# Designing a minibinder against a heavy metal transporter

The target is a heavy metal transporter from a Clostridiales bacterium.

Target sequence: MKKVIKVNNIDCAVCAKNLENAVAKMDGVKSVSVNFMAGKMILDYDDAATDLFDRIKKTAKSMEPDWEFVGI

Starting binder: SNSEKKEEEEKERLIAEMRELLQKMKDAIKEGKSSERLEMLLNKLIKFLEKLERRPDKFSPEDLEYEYEQFSKHFREDLN

A model of the two together, with the target as the first chain:
């Protein structure tokens, strides 16, 4: 399953790379790319993965509270 | 130590390079080369430098080098 997720307030390229690395390790994630300039996460995931978007948001909030995930 | 001093000098050089890049972006906008992407890139660099000023110990020289390379790359892509 592929989804493009808009993430507001990404203004640090290292921070975006760290988010990408953290999400890549999650169960149900097949691949992930975080585009610093566009402020988008391109996520390929197993649609049977329960609460994946909640896990992503929780992890991201612990890293940078100002990040806002749109539509998930 | 000399290693710590060299590390701090390297970070100061990278910060200076990023501020020079910031000025180049501003100059490009004044010259009419502006785009929505260039203005967004400028704002991101401003906000990154503010974050760095507030938390200088969170970023290594390697982190700052990566930041500079990313901002420089996107700036060159916007001009072309």
């Amino acid at each position: 399953m592929k989804k493009v997720i808009k993430v507001n307030n990404i203004d640090c390229a290292v921070c975006a790379k760290n988010l990408e690395n953290a999400v890549a390790k999650m169960d149900g994630v097949k691949s992930v790319s975080v585009n610093f300039m566009a402020g988008k996460m391109i996520l390929d995931y197993d649609d049977a993965a329960t609460d994946l978007f909640d896990r992503i948001k929780k992890t991201a909030k612990s890293m940078e509270p100002d990040w806002e995930f749109v539509g998930i | 130590s000399n290693s710590e001093k060299k590390e701090e000098e390297e970070k100061e050089r990278l910060i200076a390079e990023m501020r020079e890049l910031l000025q180049k972006m501003k100059d490009a906008i004044k010259e009419g080369k502006s785009s929505e992407r260039l203005e967004m890139l400028l704002n991101k660099l401003i906000k990154f430098l503010e974050k760095l000023e507030r938390r200088p110990d969170k970023f290594s020289p390697e982190d700052l080098e990566y930041e500079y390379e990313q901002f420089s790359k996107h700036f060159r892509e916007d001009l072309n």

Every structure and outcome here comes from computer prediction, with nothing measured in a lab.

## 1. L41I/D63E

Binder L41, in helix 2, rests against target M37, and D63, in helix 3, against target V14. Does L41I/D63E improve predicted binding, or is it a liability?

It's a predicted liability. Both new side chains keep their partners, but binder Y66 loses target K17 and binder H74 loses target F36. Even conservative changes may shift the fit nearby.

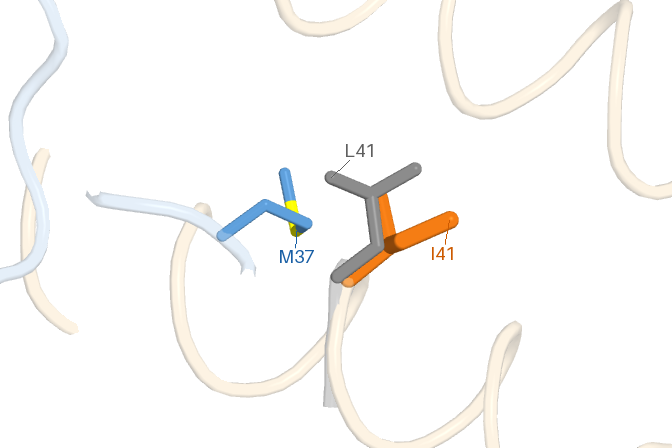
L41I beside target M37, with the old side chain gray, the new one orange and the target blue. These views use one predicted model apiece and draw its polar contacts as dashes; only those that persist from model to model count as bonds in the text.

## 2. Y66M/E67M

In helix 3, binder Y66 covers target A13, V14 and K17, while E67 touches target C12 and hydrogen-bonds to the backbone of A13 and V14. Can the Y66M/E67M mutant be expected to out-bind the starting design?

No, it falls far short, and the prediction cannot place it reliably. Methionine cannot replace a carboxylate's hydrogen bonds, though losing the tyrosine ring may also matter.

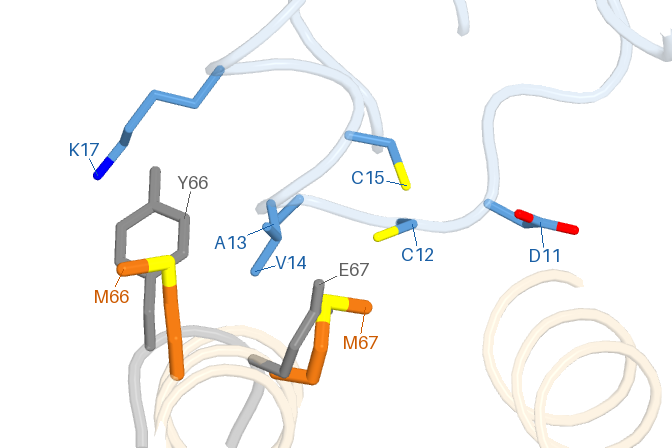
Y66M/E67M with target D11 through C15 and K17.

## 3. K44E/F48H

In helix 2, binder K44 hydrogen-bonds to the target backbone at I10 and F36 and lies against M37, while F48 touches target C12. Is K44E/F48H likely to hurt the interaction?

Yes, it likely hurts badly, and no dependable bound arrangement emerges. Glutamate cannot donate hydrogen bonds as lysine does, and histidine is more polar than phenylalanine, so either could be responsible.

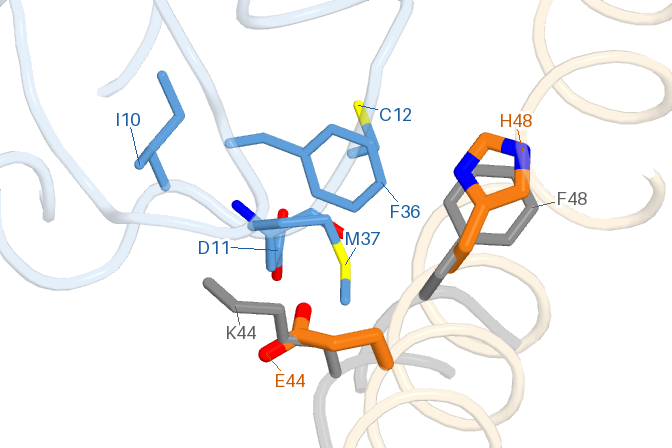
K44E/F48H with target I10, D11, C12, F36 and M37.

## 4. P61A/E67D

Binder P61, in helix 3, has no lasting target contact, whereas E67 holds the backbone of target A13 and V14. How would you characterise the impact of P61A/E67D on the bound state?

The modelled bound state is stabilised, and both changes are carried forward. D67 keeps the hydrogen bonds, and binder F59 moves from target C12 to V14 and C15. The shorter acid may seat the binder better, although replacing proline could also help the helix.

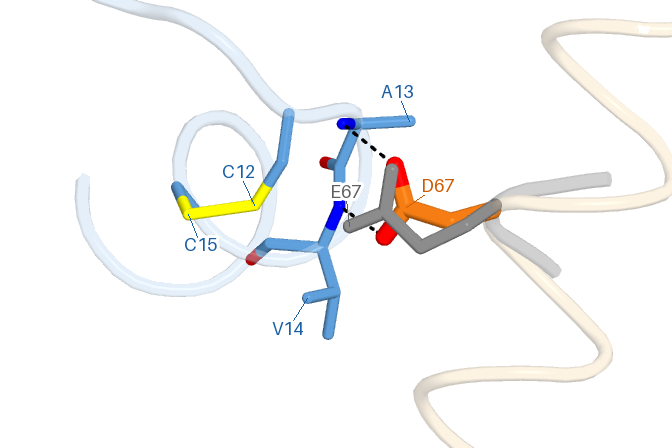
E67D with target C12, A13, V14 and C15.

## 5. K51Y/Y66Q

Binder K51, in helix 2, forms a salt bridge with target E64, and Y66 lies over target A13, V14 and K17. Does K51Y/Y66Q improve predicted binding, or weaken it?

Predicted binding weakens greatly. Y51 hydrogen-bonds to target E64, but binder K58 loses its salt bridge there, and Q66 only grazes target V14 and K17. Glutamine probably covers that patch less well than a broad ring.

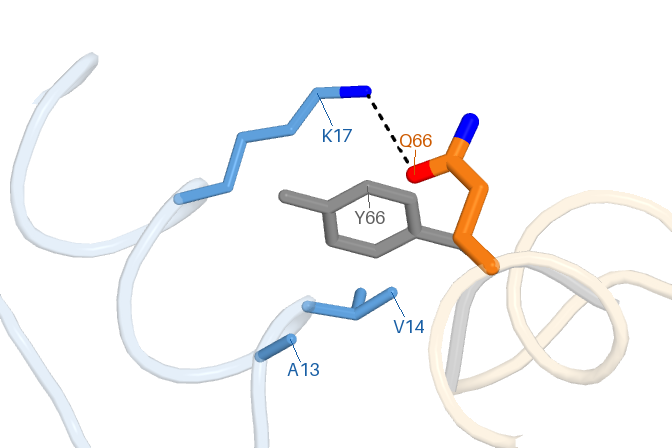
Y66Q with target A13, V14 and K17.

## 6. K51R/Y66M

Again, binder K51 starts paired with target E64, and Y66 with target A13, V14 and K17. Can K51R/Y66M be expected to out-bind the best design so far?

No, it is predicted to fall short. R51 bridges to target D11, E64 and D66, yet binder M66 misses target A13 and binder K58 loses target E64. The added salt bridges apparently cannot make up for the ring, if they help at all.

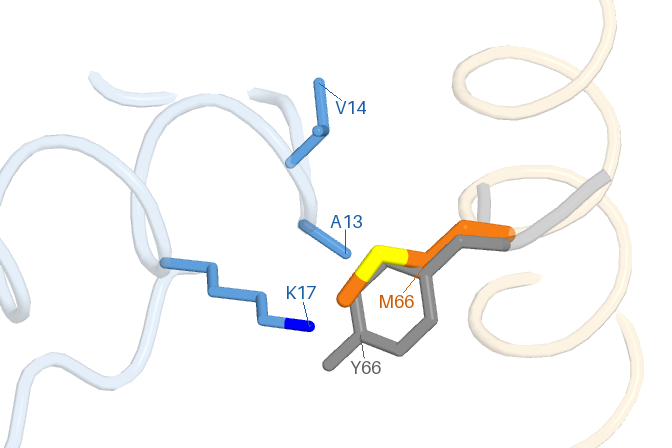
Y66M with target A13, V14 and K17.

## 7. L42K/D67A/F71L

Binder L42, in helix 2, has no regular partner on the target. In helix 3, D67 bonds to the backbone of target A13 and V14, and F71 meets target F36. Is L42K/D67A/F71L likely to hurt the interaction?

Yes, it likely does. A67 merely brushes target V14, L71 loses target F36, and K42 stays out of contact. The missing hydrogen bonds and aromatic packing are both plausible causes.

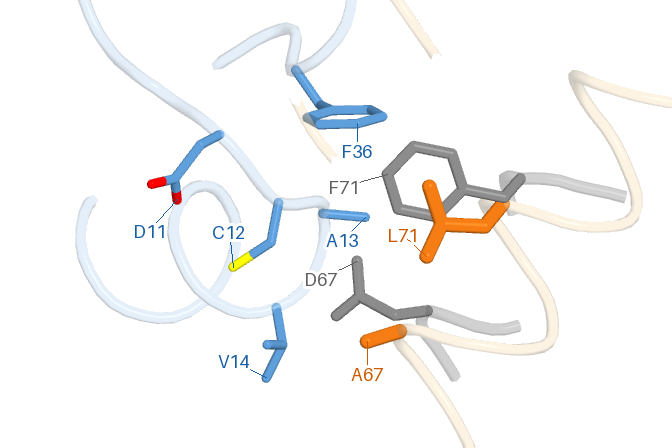
D67A/F71L with target D11 through V14 and F36.

## 8. K51R/D67A/F71H

Binder K51 pairs with target E64, D67 with the backbone of target A13 and V14, and F71 with target F36. What does K51R/D67A/F71H do to the bound state?

The modelled complex is strongly destabilised. R51 adds a salt bridge to target D11 and H71 still meets target F36, but A67 makes no backbone bonds. Extra charge pairing seems a poor substitute for them, though no change is isolated here.

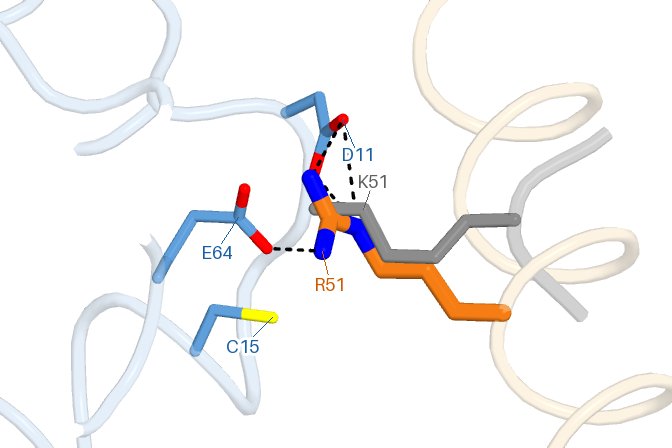
K51R with target D11, C15 and E64.

## 9. L41R/R55K

Binder L41 sits against target M37, and loop residue R55 skims target E64. Is L41R/R55K a gain for predicted binding, or a liability?

It's a large predicted liability. R41 still reaches target M37, but K55 has no lasting contact, binder K44 stops leaning on target D11, and binder H74 leaves target F36. A charged group probably suits the greasy methionine less well than leucine does.

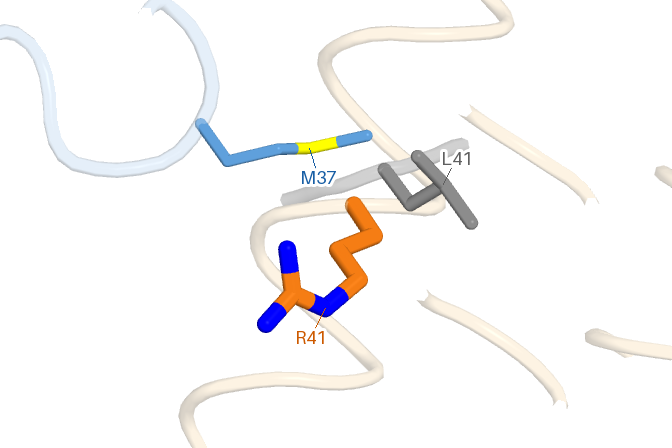
L41R with target M37.

## 10. A61P/D67S

Binder A61 has no settled target contact, while D67 touches target C12 and bonds to the backbone of A13 and V14. Should we expect A61P/D67S to out-bind the best design so far?

No, its predicted binding is weaker. The restored proline stays clear of the target, and S67 keeps only the bond to target V14. A neutral hydroxyl probably satisfies this backbone less fully than a carboxylate.

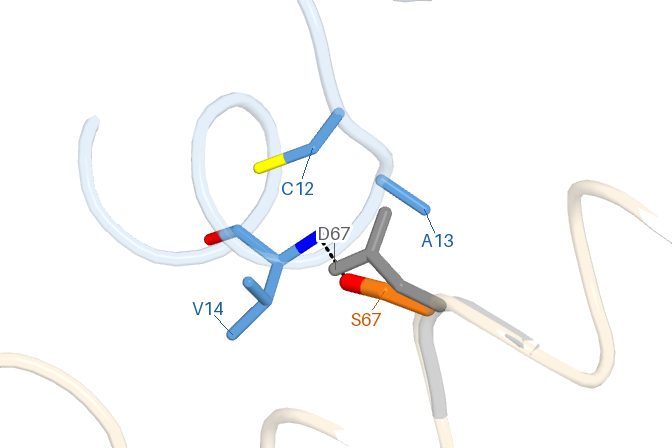
D67S with target C12, A13 and V14.

## 11. K47Y/Q70M

Binder K47, in helix 2, lies against target D11, and Q70, in helix 3, against target A13. Would you expect K47Y/Q70M to hurt the interaction?

Yes, it is predicted to hurt. Both replacements keep their partners, and binder K51 even gains a salt bridge to target D11. The contacts leave this result unexplained.

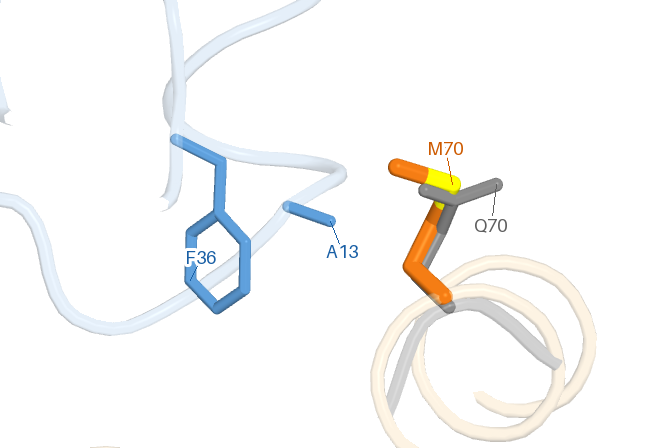
Q70M with target A13 and F36.

## 12. K44R/F59L

Binder K44 bonds to the backbone of target I10 and F36, and loop residue F59 covers target V14 and C15. How does K44R/F59L affect the bound state?

The computed bound state is destabilised. R44 adds a backbone bond to target M37 but no longer packs against F36, and L59 scarcely reaches target C12 and V14. Looser packing at either position may outweigh the new bond.

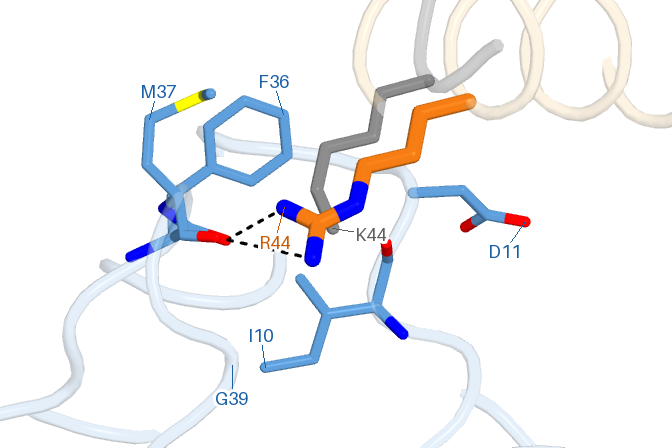
K44R with target I10, D11, F36, M37 and G39.

## 13. L41N/K44M/K51P

Along helix 2, binder L41 touches target M37, K44 holds the backbone of target I10 and F36, and K51 pairs with target E64. Does L41N/K44M/K51P improve predicted binding, or set it back?

It sets predicted binding far back, leaving no trustworthy model of the complex. Asparagine is polar, methionine lacks lysine's amine, and proline tends to break a helix, so each may contribute.

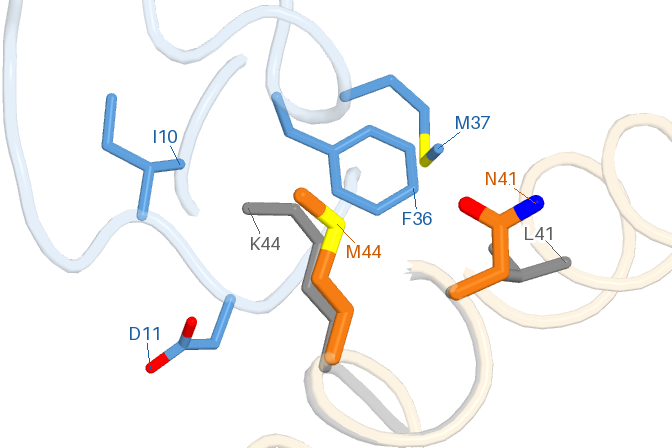
L41N/K44M, overlaid on the earlier design's pose, with target I10, D11, F36 and M37.

## 14. R55M/K58E

In the binder's loop, R55 lightly touches target E64, and K58 forms a salt bridge with it. Can R55M/K58E be expected to out-bind the best design so far?

No, the prediction is about a tie, and the changes are not kept. Neither new residue holds a target contact, which suggests that this loop's salt bridge contributes little.

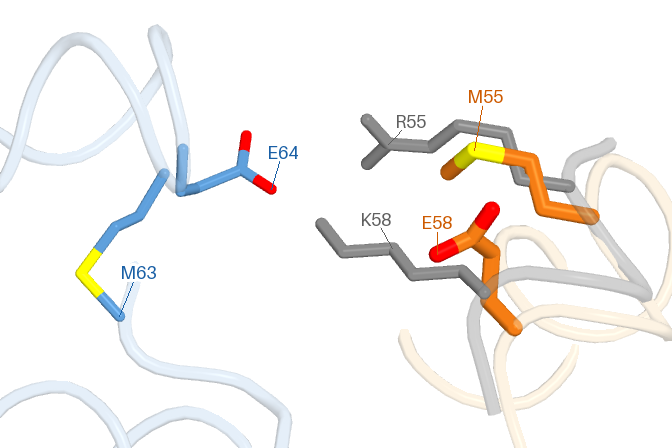
R55M/K58E with target M63 and E64.

## 15. L42K/K51E

Binder L42 makes no persistent target contact, and K51 has its salt bridge to target E64. Is L42K/K51E likely to hurt the interaction?

No, it is actually predicted to help, and both changes are carried forward. K42 stays off the target, E51 puts a like charge near target E64, and binder F59 regains target C12. These contacts hardly explain the gain. Lysine may suit position 42 better, or the binder may settle differently, but neither change can be credited alone.

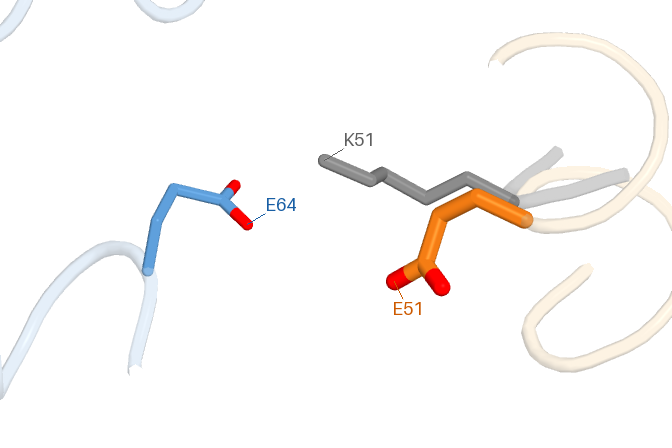
K51E with target E64.

## 16. M40L/D63S/Q70N

Binder M40, in helix 2, now only brushes target M37. In helix 3, D63 meets target V14 and Q70 meets target A13. How would you characterise the impact of M40L/D63S/Q70N on the bound state?

The modelled bound state is stabilised, and all three changes are kept. L40 rests properly on target M37, S63 retains target V14, and N70 touches target F36 as well as A13, though binder F59 leaves target V14 and C15. A closer fit around target F36 and M37 may underlie the joint gain.

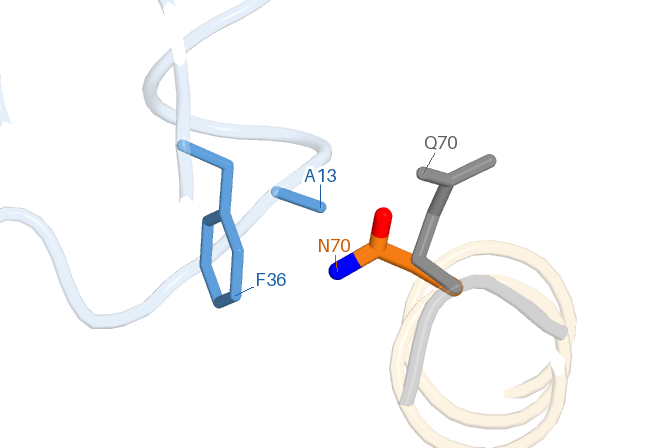
Q70N with target A13 and F36.

## 17. K47R/F71V

Binder K47 lies beside target D11, and F71 against target F36. Does K47R/F71V improve predicted binding, or is it a liability?

It's a large predicted liability. R47 gains a salt bridge to target D11, but V71 loses target F36 and binder R37 loses target M37. Valine is probably too short to replace the ring, and it is also less suited to a helix.

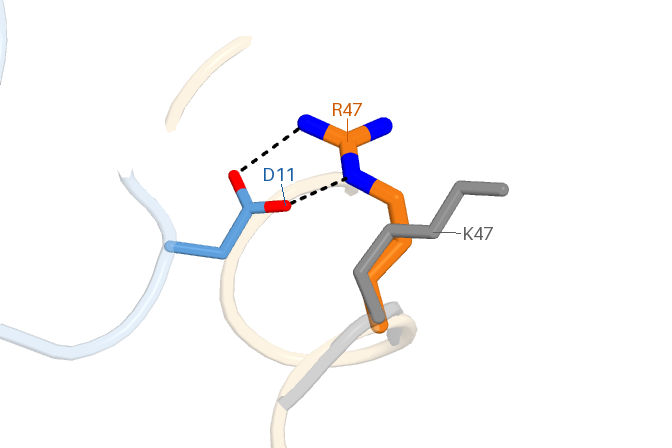
K47R with target D11.

## What this target wants from a binder

The best design overall is mutant 16, which carries M40L/L42K/K51E/P61A/D63S/E67D/Q70N and is predicted to bind far better than the start.

Final binder: SNSEKKEEEEKERLIAEMRELLQKMKDAIKEGKSSERLELLKNKLIKFLEELERRPDKFSAESLEYDYENFSKHFREDLN

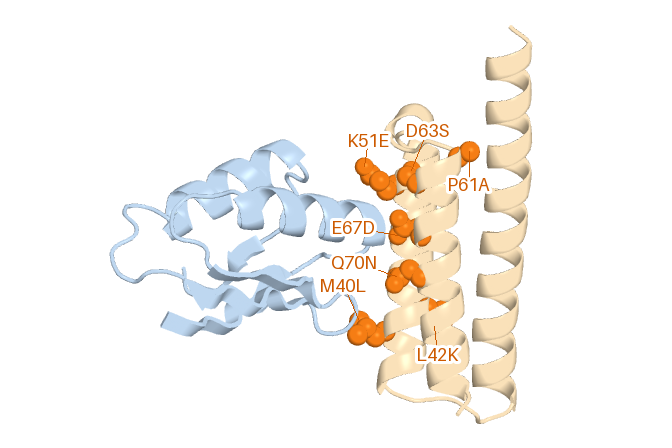
The final complex, with the target pale blue, the binder pale orange and side chains that differ from the start as orange spheres.

The predictions favor polar side chains that grip the target's backbone: lysine at binder position 44 for target I10 and F36, and aspartate at 67 for target A13 and V14. The latter residues begin a helix, where free backbone NH groups generally welcome a carboxylate.

Around these anchors, the predictions favor close packing. Binder leucines 40 and 41 meet target M37, while the binder's aromatic F48 covers target C12, Y66 covers target A13, V14 and K17, and F71 meets target F36. Binder N70 and H74 complete the packing around target F36. Since every mutant combines changes, these preferences are inferences.

The predictions argue against removing the backbone bonds, trading the aromatic rings for smaller or more polar groups, making position 41 polar, or placing proline within helix 2. They give little reason to chase salt bridges to target D11 or E64, since mutants that add them can still lose, and those that give them up can tie or win.